# Substitutions in a nanobody against ribosomal protein bS6

Our target was bS6, a protein of the small subunit of the bacterial ribosome, and our binder was a nanobody of 112 residues. Every structure and outcome here came from computation, and no affinity was measured.

The target sequence: MNAYELTVVLPGKITPAKKKQVLEKIESLIKTLKGKVKKIEEWGEIELAYTIKKNTTGFFLHFILELESKSGKILNSKFRLEEDIIRYLLIKGGDL

The starting nanobody: EVQLVESGGGLVQAGGSLRLSCVASGITDSGLAMAWYRQPPGNERDWVATIRPGTPSYADSVKGRFTVSRDNAKNTLYLQMNSLEPEDTATYYCWDYVNFIWGQGTLVTVSS

Predicted complex (target, then binder):
């Protein structure tokens, strides 16, 4: 198990219902990977320096996770299919 | 276009202090969420500190010794590092969460 930082960007005008759905999918996926969600923060709607998938603002979610090192490929494949995730980055590091 | 440039690294004795700077250029509204990471020799990049709206966050290994801060007028992120230990030796990078951009890094070497 290793510490990871995950940043997820949703459309800035995402509805509360869709935001909840995405959060639940991420938490469920982490549990399926036998990982842990140690911390979730909503950083909220932030103006983007560049338009991303026709969005001028993004809603930023930040996670501290425990994951096995092999989980990165699985997360990448799942997040690429998620229509409400306009950008994400998983970085190994940080303290648990 | 957006660039991050770190500076302030160097050689310092254990117990000493350094202040790192990260200057952002080409960004008018960046700096709302930024971080410092470090990469020790032969190791992966590790999280150090994050500044975003609200209270800054720190890795347990640096709490009480390091302080992250920001000067929005200068588009500059700082890392004040006190009570440095040899284990703090690393290349330090700044990261912009909004623009998904890394700086090129500045080397900090802490000798015993």
């Amino acid at each position: 198990m290793n510490a990871y930082e995950l940043t997820v960007v949703l459309p800035g005008k995402i509805t509360p219902a869709k935001k909840k759905q995405v959060l639940e999918k991420i938490e469920s996926l982490i549990k399926t990977l036998k990982g842990k969600v140690k911390k979730i923060e909503e950083w909220g709607e932030i103006e983007l320096a560049y338009t991303i998938k026709k969005n001028t603002t993004g809603f930023f979610l930040h996670f501290i996770l425990e994951l096995e090192s092999k989980s990165g490929k699985i997360l990448n494949s799942k997040f690429r299919l998620e229509e409400d995730i306009i950008r994400y980055l998983l970085i190994k590091g940080g303290d648990l | 276009e957006v660039q991050l440039v770190e500076s302030g690294g160097g050689l310092v004795q254990a117990g000493g202090s350094l202040r790192l700077s990260c200057v952002a250029s080409g960004i008018t509204d960046s700096g709302l969420a930024m971080a410092w990471y470090r990469q020790p020799p032969g190791n992966e990049r590790d999280w150090v500190a994050t500044i975003r709206p609200g209270t800054p966050s720190y890795a347990d290994s640096v709490k009480g010794r390091f302080t992250v801060s920001r000067d929005n007028a200068k588009n500059t992120l700082y890392l004040q590092m006190n009570s440095l230990e040899p284990e703090d030796t690393a290349t330090y990078y700044c990261w912009d969460y909004v623009n998904f951009i890394w700086g090129q890094g500045t080397l900090v070497t802490v000798s015993s």

Residues are numbered sequentially along each chain, without an antibody numbering scheme.

Let's begin with how the starting design sat. Its CDR3 lay across the target's strands, with W95 on target L89, Y97 near target E5, V98 on target I46 and F60, and F100 near target V9. From CDR1 and CDR2, A33 and R52 touched target W43. The framework took part too: Y37 hydrogen-bonded to target E5, E44 formed a salt bridge with target K92, and W47 rested on target G93 and G94.

Each candidate carried one new substitution and was compared with the baseline, meaning the best design up to that point.

## Y97->I

With Y97->I in CDR3, the nanobody was predicted to bind more weakly. The tyrosine had hydrogen-bonded to target E5 and packed against E5, T7 and W43. Isoleucine has neither a ring nor a hydroxyl, which may have mattered, but the candidate had no reliable placement to inspect. We kept the starting design.

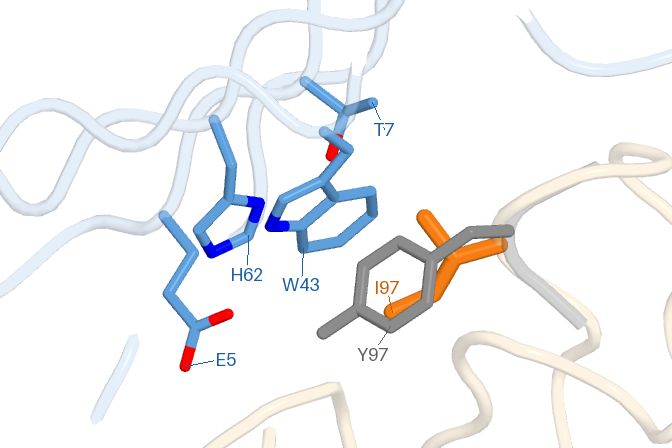
Y97->I beside target E5, T7, W43 and H62, with the old side chain in gray, the new one in orange and target residues in blue. Each close-up shows one of several predicted models, with close polar atoms joined by dashes; the discussion ignores those that don't recur across predictions.

## Y97->Q

Y97->Q was predicted to bind far more weakly. Glutamine can donate a hydrogen bond, but it is flexible and offers no aromatic face to target W43. Again no dependable pose emerged, so we could only infer that a polar group alone was insufficient. The tyrosine stayed.

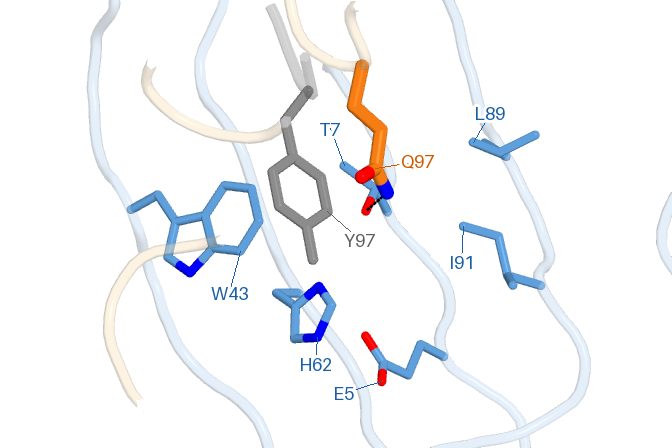
Y97->Q with target E5, T7, W43, H62, L89 and I91.

## L32->F

In CDR1, L32->F gave a candidate predicted to bind more tightly. Leucine had only grazed target I46, whereas phenylalanine packed against both I46 and W43. The broader ring probably covered more of this hydrophobic patch. This candidate became the baseline.

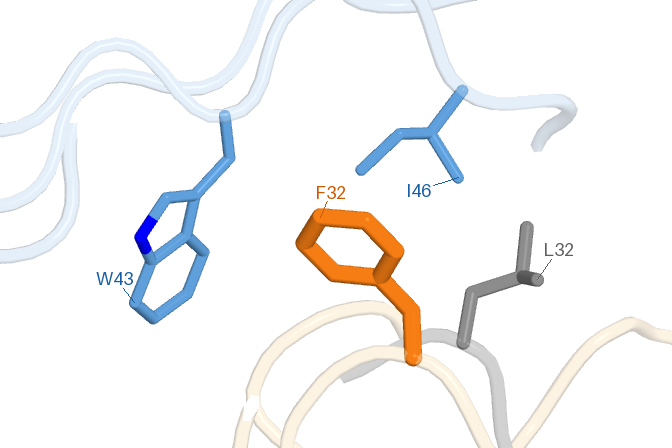
L32->F next to target W43 and I46.

## R52->K

Weaker binding was predicted for R52->K in CDR2. Arginine had formed a salt bridge with target E41 and packed on W43, while sitting near the like charge of target K39. Lysine kept both favorable contacts, so the local picture did not explain the decline. Elsewhere, binder F32 lost target W43 and I46, and binder W47 lost target G93. We retained arginine.

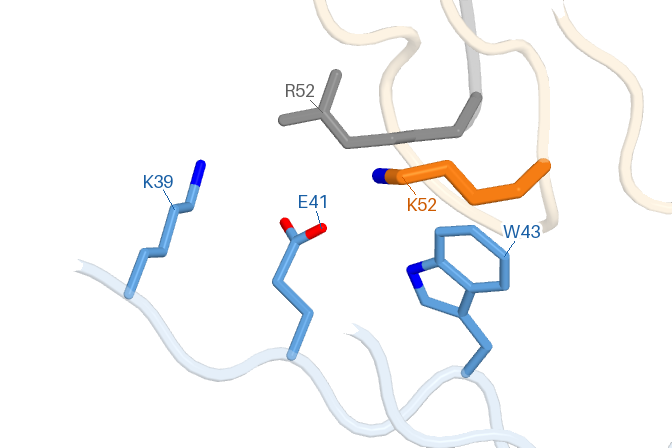
R52->K with target K39, E41 and W43.

## F32->Y

Adding a hydroxyl through F32->Y left the nanobody predicted to bind more weakly. Where phenylalanine had lain against target W43 and I46, tyrosine merely brushed I46, and binder V98 also lost target F60. A polar tip may have been hard to accommodate on this nonpolar patch. F32 remained.

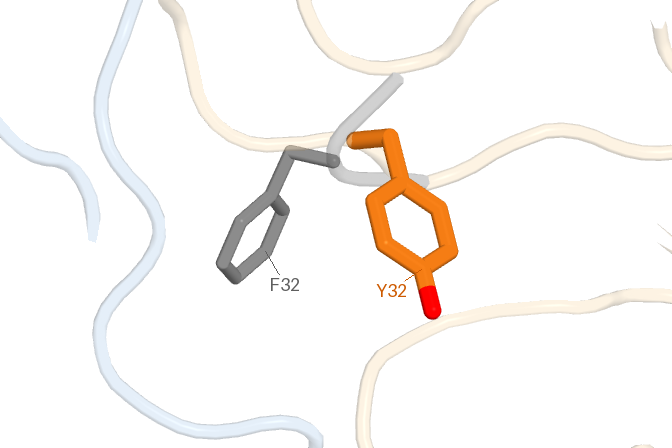
F32->Y, with the old binder laid onto the new pose and no target residue close enough to draw.

## Y97->F

Y97->F, which removed a hydroxyl, was predicted to bind far more weakly. This comparison was especially instructive. In the baseline, Y97 packed on target E5, W43 and H62, and phenylalanine preserved all of that packing. What it could not preserve was the hydrogen bond to E5. Binder Y37 lost its own bond to E5 as well, and binder R52 came off target W43.

The hydroxyl therefore seemed to help organize the interface around that glutamate. The baseline stood.

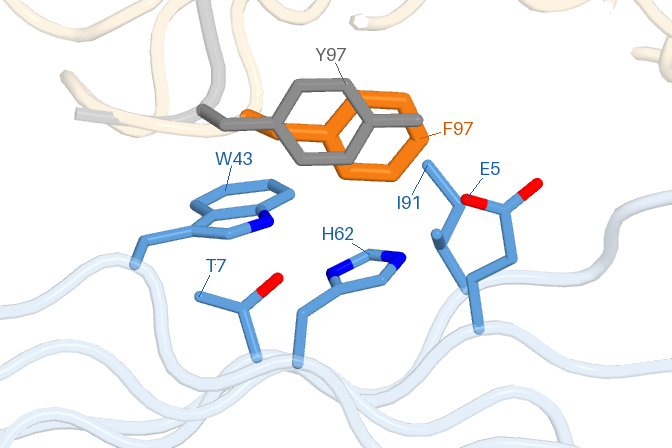
Y97->F among target E5, T7, W43, H62 and I91.

## F100->L

Further along CDR3, F100->L was predicted to bind much more weakly. Phenylalanine had packed against target T7, V9, R87, Y88 and L89, reaching across neighboring strands. With leucine, the binder could not be placed with confidence. Hydrophobicity alone apparently could not replace the size and flat shape of the ring, and we kept F100.

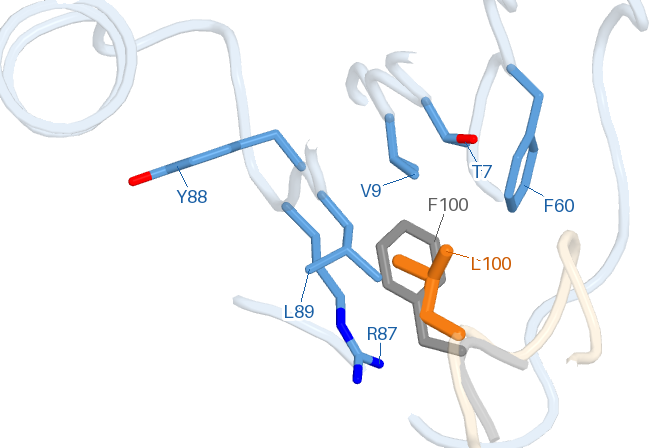
F100->L with target T7, V9, F60, R87, Y88 and L89.

## Y97->D

For Y97->D, the prediction was far weaker binding, and the pose was uncertain. Aspartate is too short to reproduce the tyrosine's packing on target W43 and H62. It would also bring a negative charge toward target E5, where there had been a hydrogen-bond donor. Either could have contributed, and the substitution was dropped.

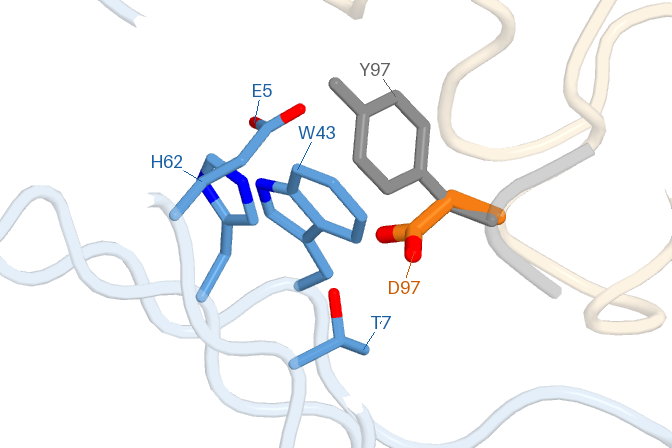
Y97->D, with the variant laid onto the earlier design's pose, beside target E5, T7, W43 and H62.

## D29->K

The charge reversal D29->K in CDR1 was predicted to bind more tightly. Aspartate had been near the like charge of target E47 in the starting design and made no steady contact in this baseline. Lysine packed against E47 and formed a salt bridge with it, so a long, positive side chain appeared to suit this acidic spot. The new baseline carried L32->F + D29->K.

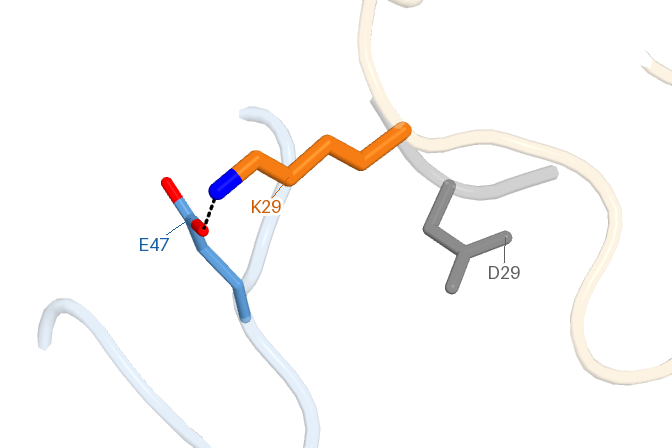
D29->K next to target E47.

## Y97->L

Y97->L produced a candidate predicted to bind far more weakly. Leucine gave up the tyrosine's hydrogen bond and close packing, making only glancing contact with target T7, W43 and F60, and the pose shifted.

New contacts did appear, including binder R52 on target H62 and binder P53 on target W43. But the hydrogen bond from binder Y37 to target E5 disappeared, as did the salt bridge from binder E44 to target K92. The rearrangement apparently offered too little in return, so Y97 stayed.

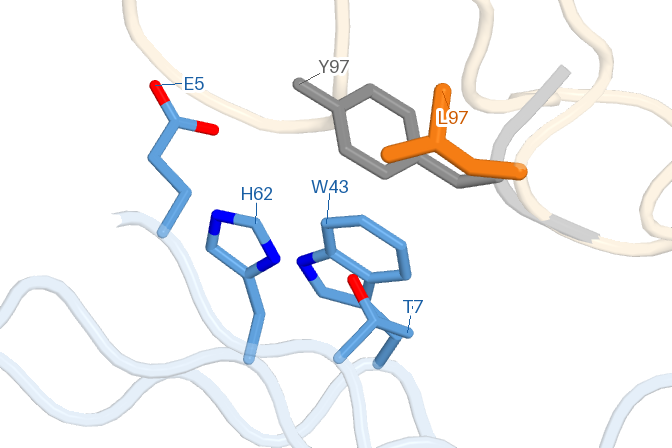
Y97->L with target E5, T7, W43 and H62.

## R52->T

With R52->T, the nanobody was predicted to bind more tightly. Threonine still packed on target W43, giving up the salt bridge with E41 but also removing the positive charge near K39. Elsewhere, binder S30 reached target A49, binder G31 made a backbone hydrogen bond with target E47, and binder A59 met target D95.

Notice that binder F32 and W47 lost the same contacts as they had with lysine, so those losses alone could not account for the lysine result. A short, neutral side chain may simply have let the binder settle better than either long, positive one. The baseline became L32->F + D29->K + R52->T.

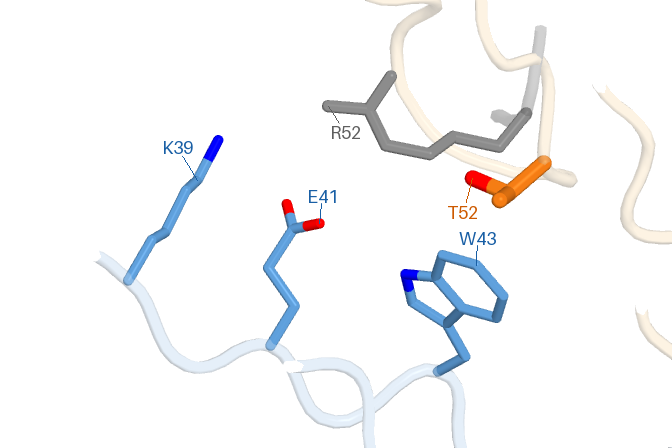
R52->T with target K39, E41 and W43.

## S30->L

Much weaker binding was predicted for S30->L in CDR1. Serine had packed on target A49, while leucine found no lasting contact. Binder G31 lost its backbone bond to target E47, and binder T52 and A59 lost their packing, although binder F32 regained target W43 and I46. The bulkier residue may have changed how the loop lay. We kept serine.

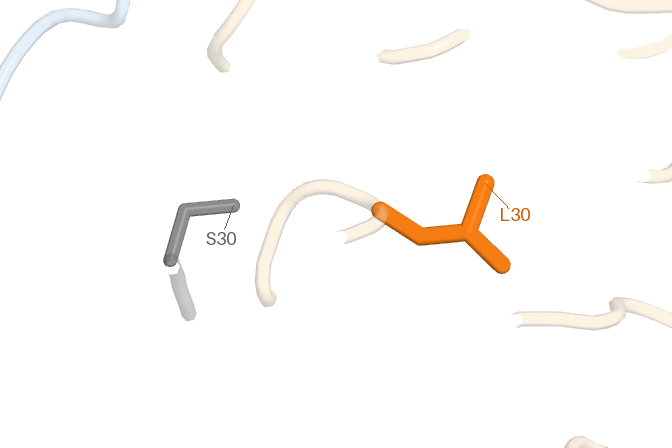
S30->L, with the old binder laid onto the new pose and no target residue near enough to draw.

## V98->I

Back in CDR3, V98->I was predicted to bind more tightly. Valine had touched target I46, L48 and F60, and isoleucine touched only I46 and F60, so the gain did not come from reaching more neighbors.

Binder W47 gained packing and a backbone hydrogen bond with target G93, and binder Y97 gained target H62, while the contacts of binder S30 and G31 fell away. The extra carbon perhaps adjusted how the whole binder was seated. This substitution joined the baseline.

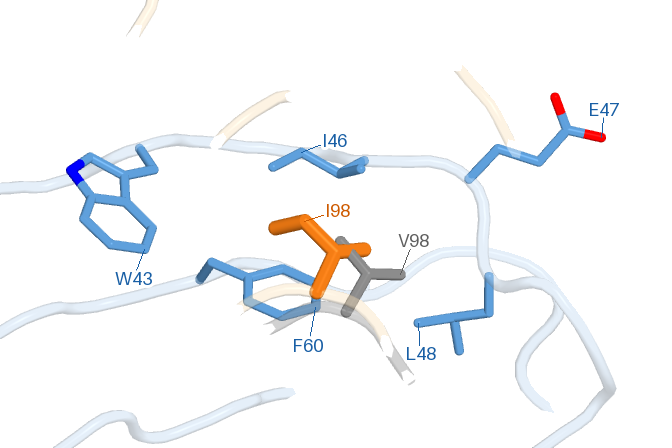
V98->I among target W43, I46, E47, L48 and F60.

## G31->M

G31->M in CDR1 was predicted to bind far more weakly. Neither residue touched the target consistently, so direct contacts gave no explanation. In the framework, binder W47 lost its backbone bond to target G93 and its packing on G93 and D95. Glycine may have permitted a loop shape that methionine disfavored, and it was retained.

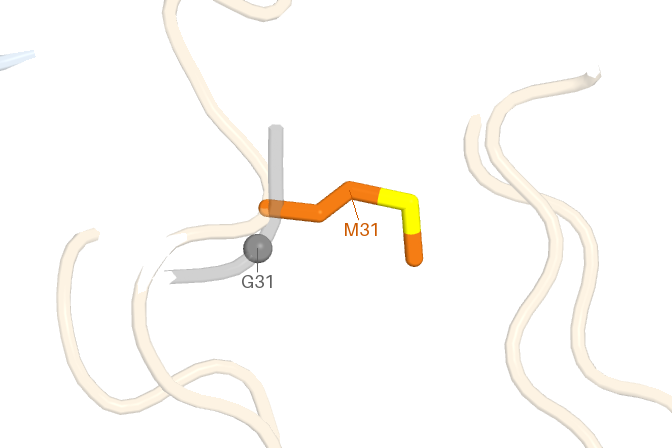
G31->M, with no target residue close enough to draw.

## Y97->R

The candidate with Y97->R was predicted to bind far more weakly. Arginine kept the packing on target E5, W43 and H62, and replaced the hydrogen bond to E5 with a salt bridge. However, binder W47 lost its backbone bond to target G93, and binder T52 lost target W43. Complementary charge, it seemed, could not stand in for a hydroxyl held in place by a rigid ring. The baseline was unchanged.

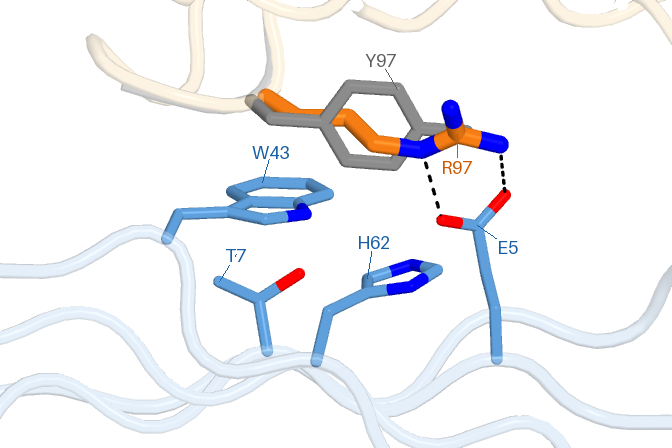
Y97->R beside target E5, T7, W43 and H62.

## K29->L

For K29->L, binding was predicted to be much weaker. The salt bridge with target E47 vanished, and leucine made no stable contact in its place. Binder W47 also lost its backbone bond to target G93. Together with the aspartate comparison, this suggested that removing the negative charge was not enough and that the positive charge itself helped. K29 stayed.

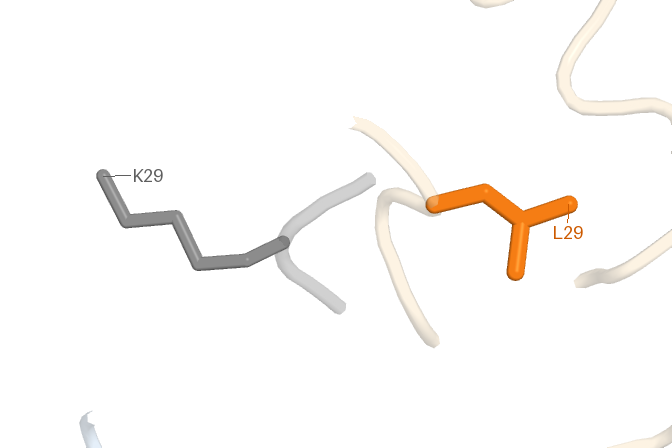
K29->L, with the old binder laid onto the new pose and no target residue within drawing range.

## The resulting design

The best design overall carried D29->K + L32->F + R52->T + V98->I. It was predicted to bind far more tightly than the start, with a confidently modelled interface.

Its sequence: EVQLVESGGGLVQAGGSLRLSCVASGITKSGFAMAWYRQPPGNERDWVATITPGTPSYADSVKGRFTVSRDNAKNTLYLQMNSLEPEDTATYYCWDYINFIWGQGTLVTVSS

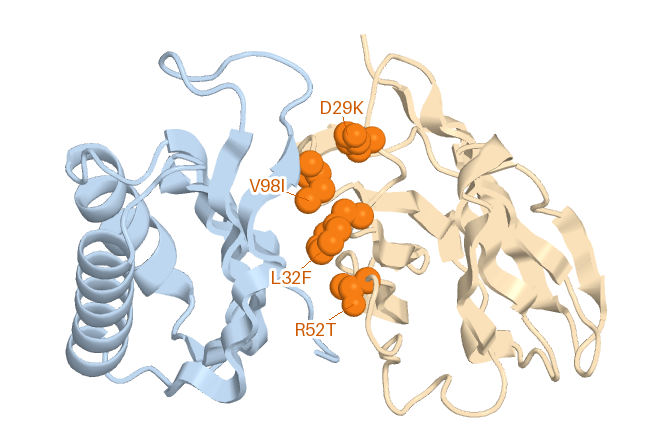
The whole final complex, with the target in pale blue, the binder in pale orange and side chains that differ from the start as orange spheres.

## What this target wanted from a binder

The predictions favored an interface built around two CDR3 aromatics. Binder position 97 called for tyrosine, with its ring against target W43 and H62 and its hydroxyl bonded to E5. Every replacement tried there fared worse. Position 100 favored phenylalanine over leucine on the surface spanning target T7, V9 and R87 to L89.

Around these, the predictions preferred phenylalanine at binder position 32, on target W43 and I46, and isoleucine at 98, on target I46 and F60. They also preferred lysine at 29, facing target E47, and a small, neutral threonine at 52. Framework residues Y37, E44 and W47 supported the interface, though they were never varied.

The changes to avoid, by these predictions, were a hydroxyl on the ring at binder position 32, a long positive side chain at 52, an acidic or nonpolar residue at 29, and added bulk at 30 or 31, even where the side chain did not touch the target.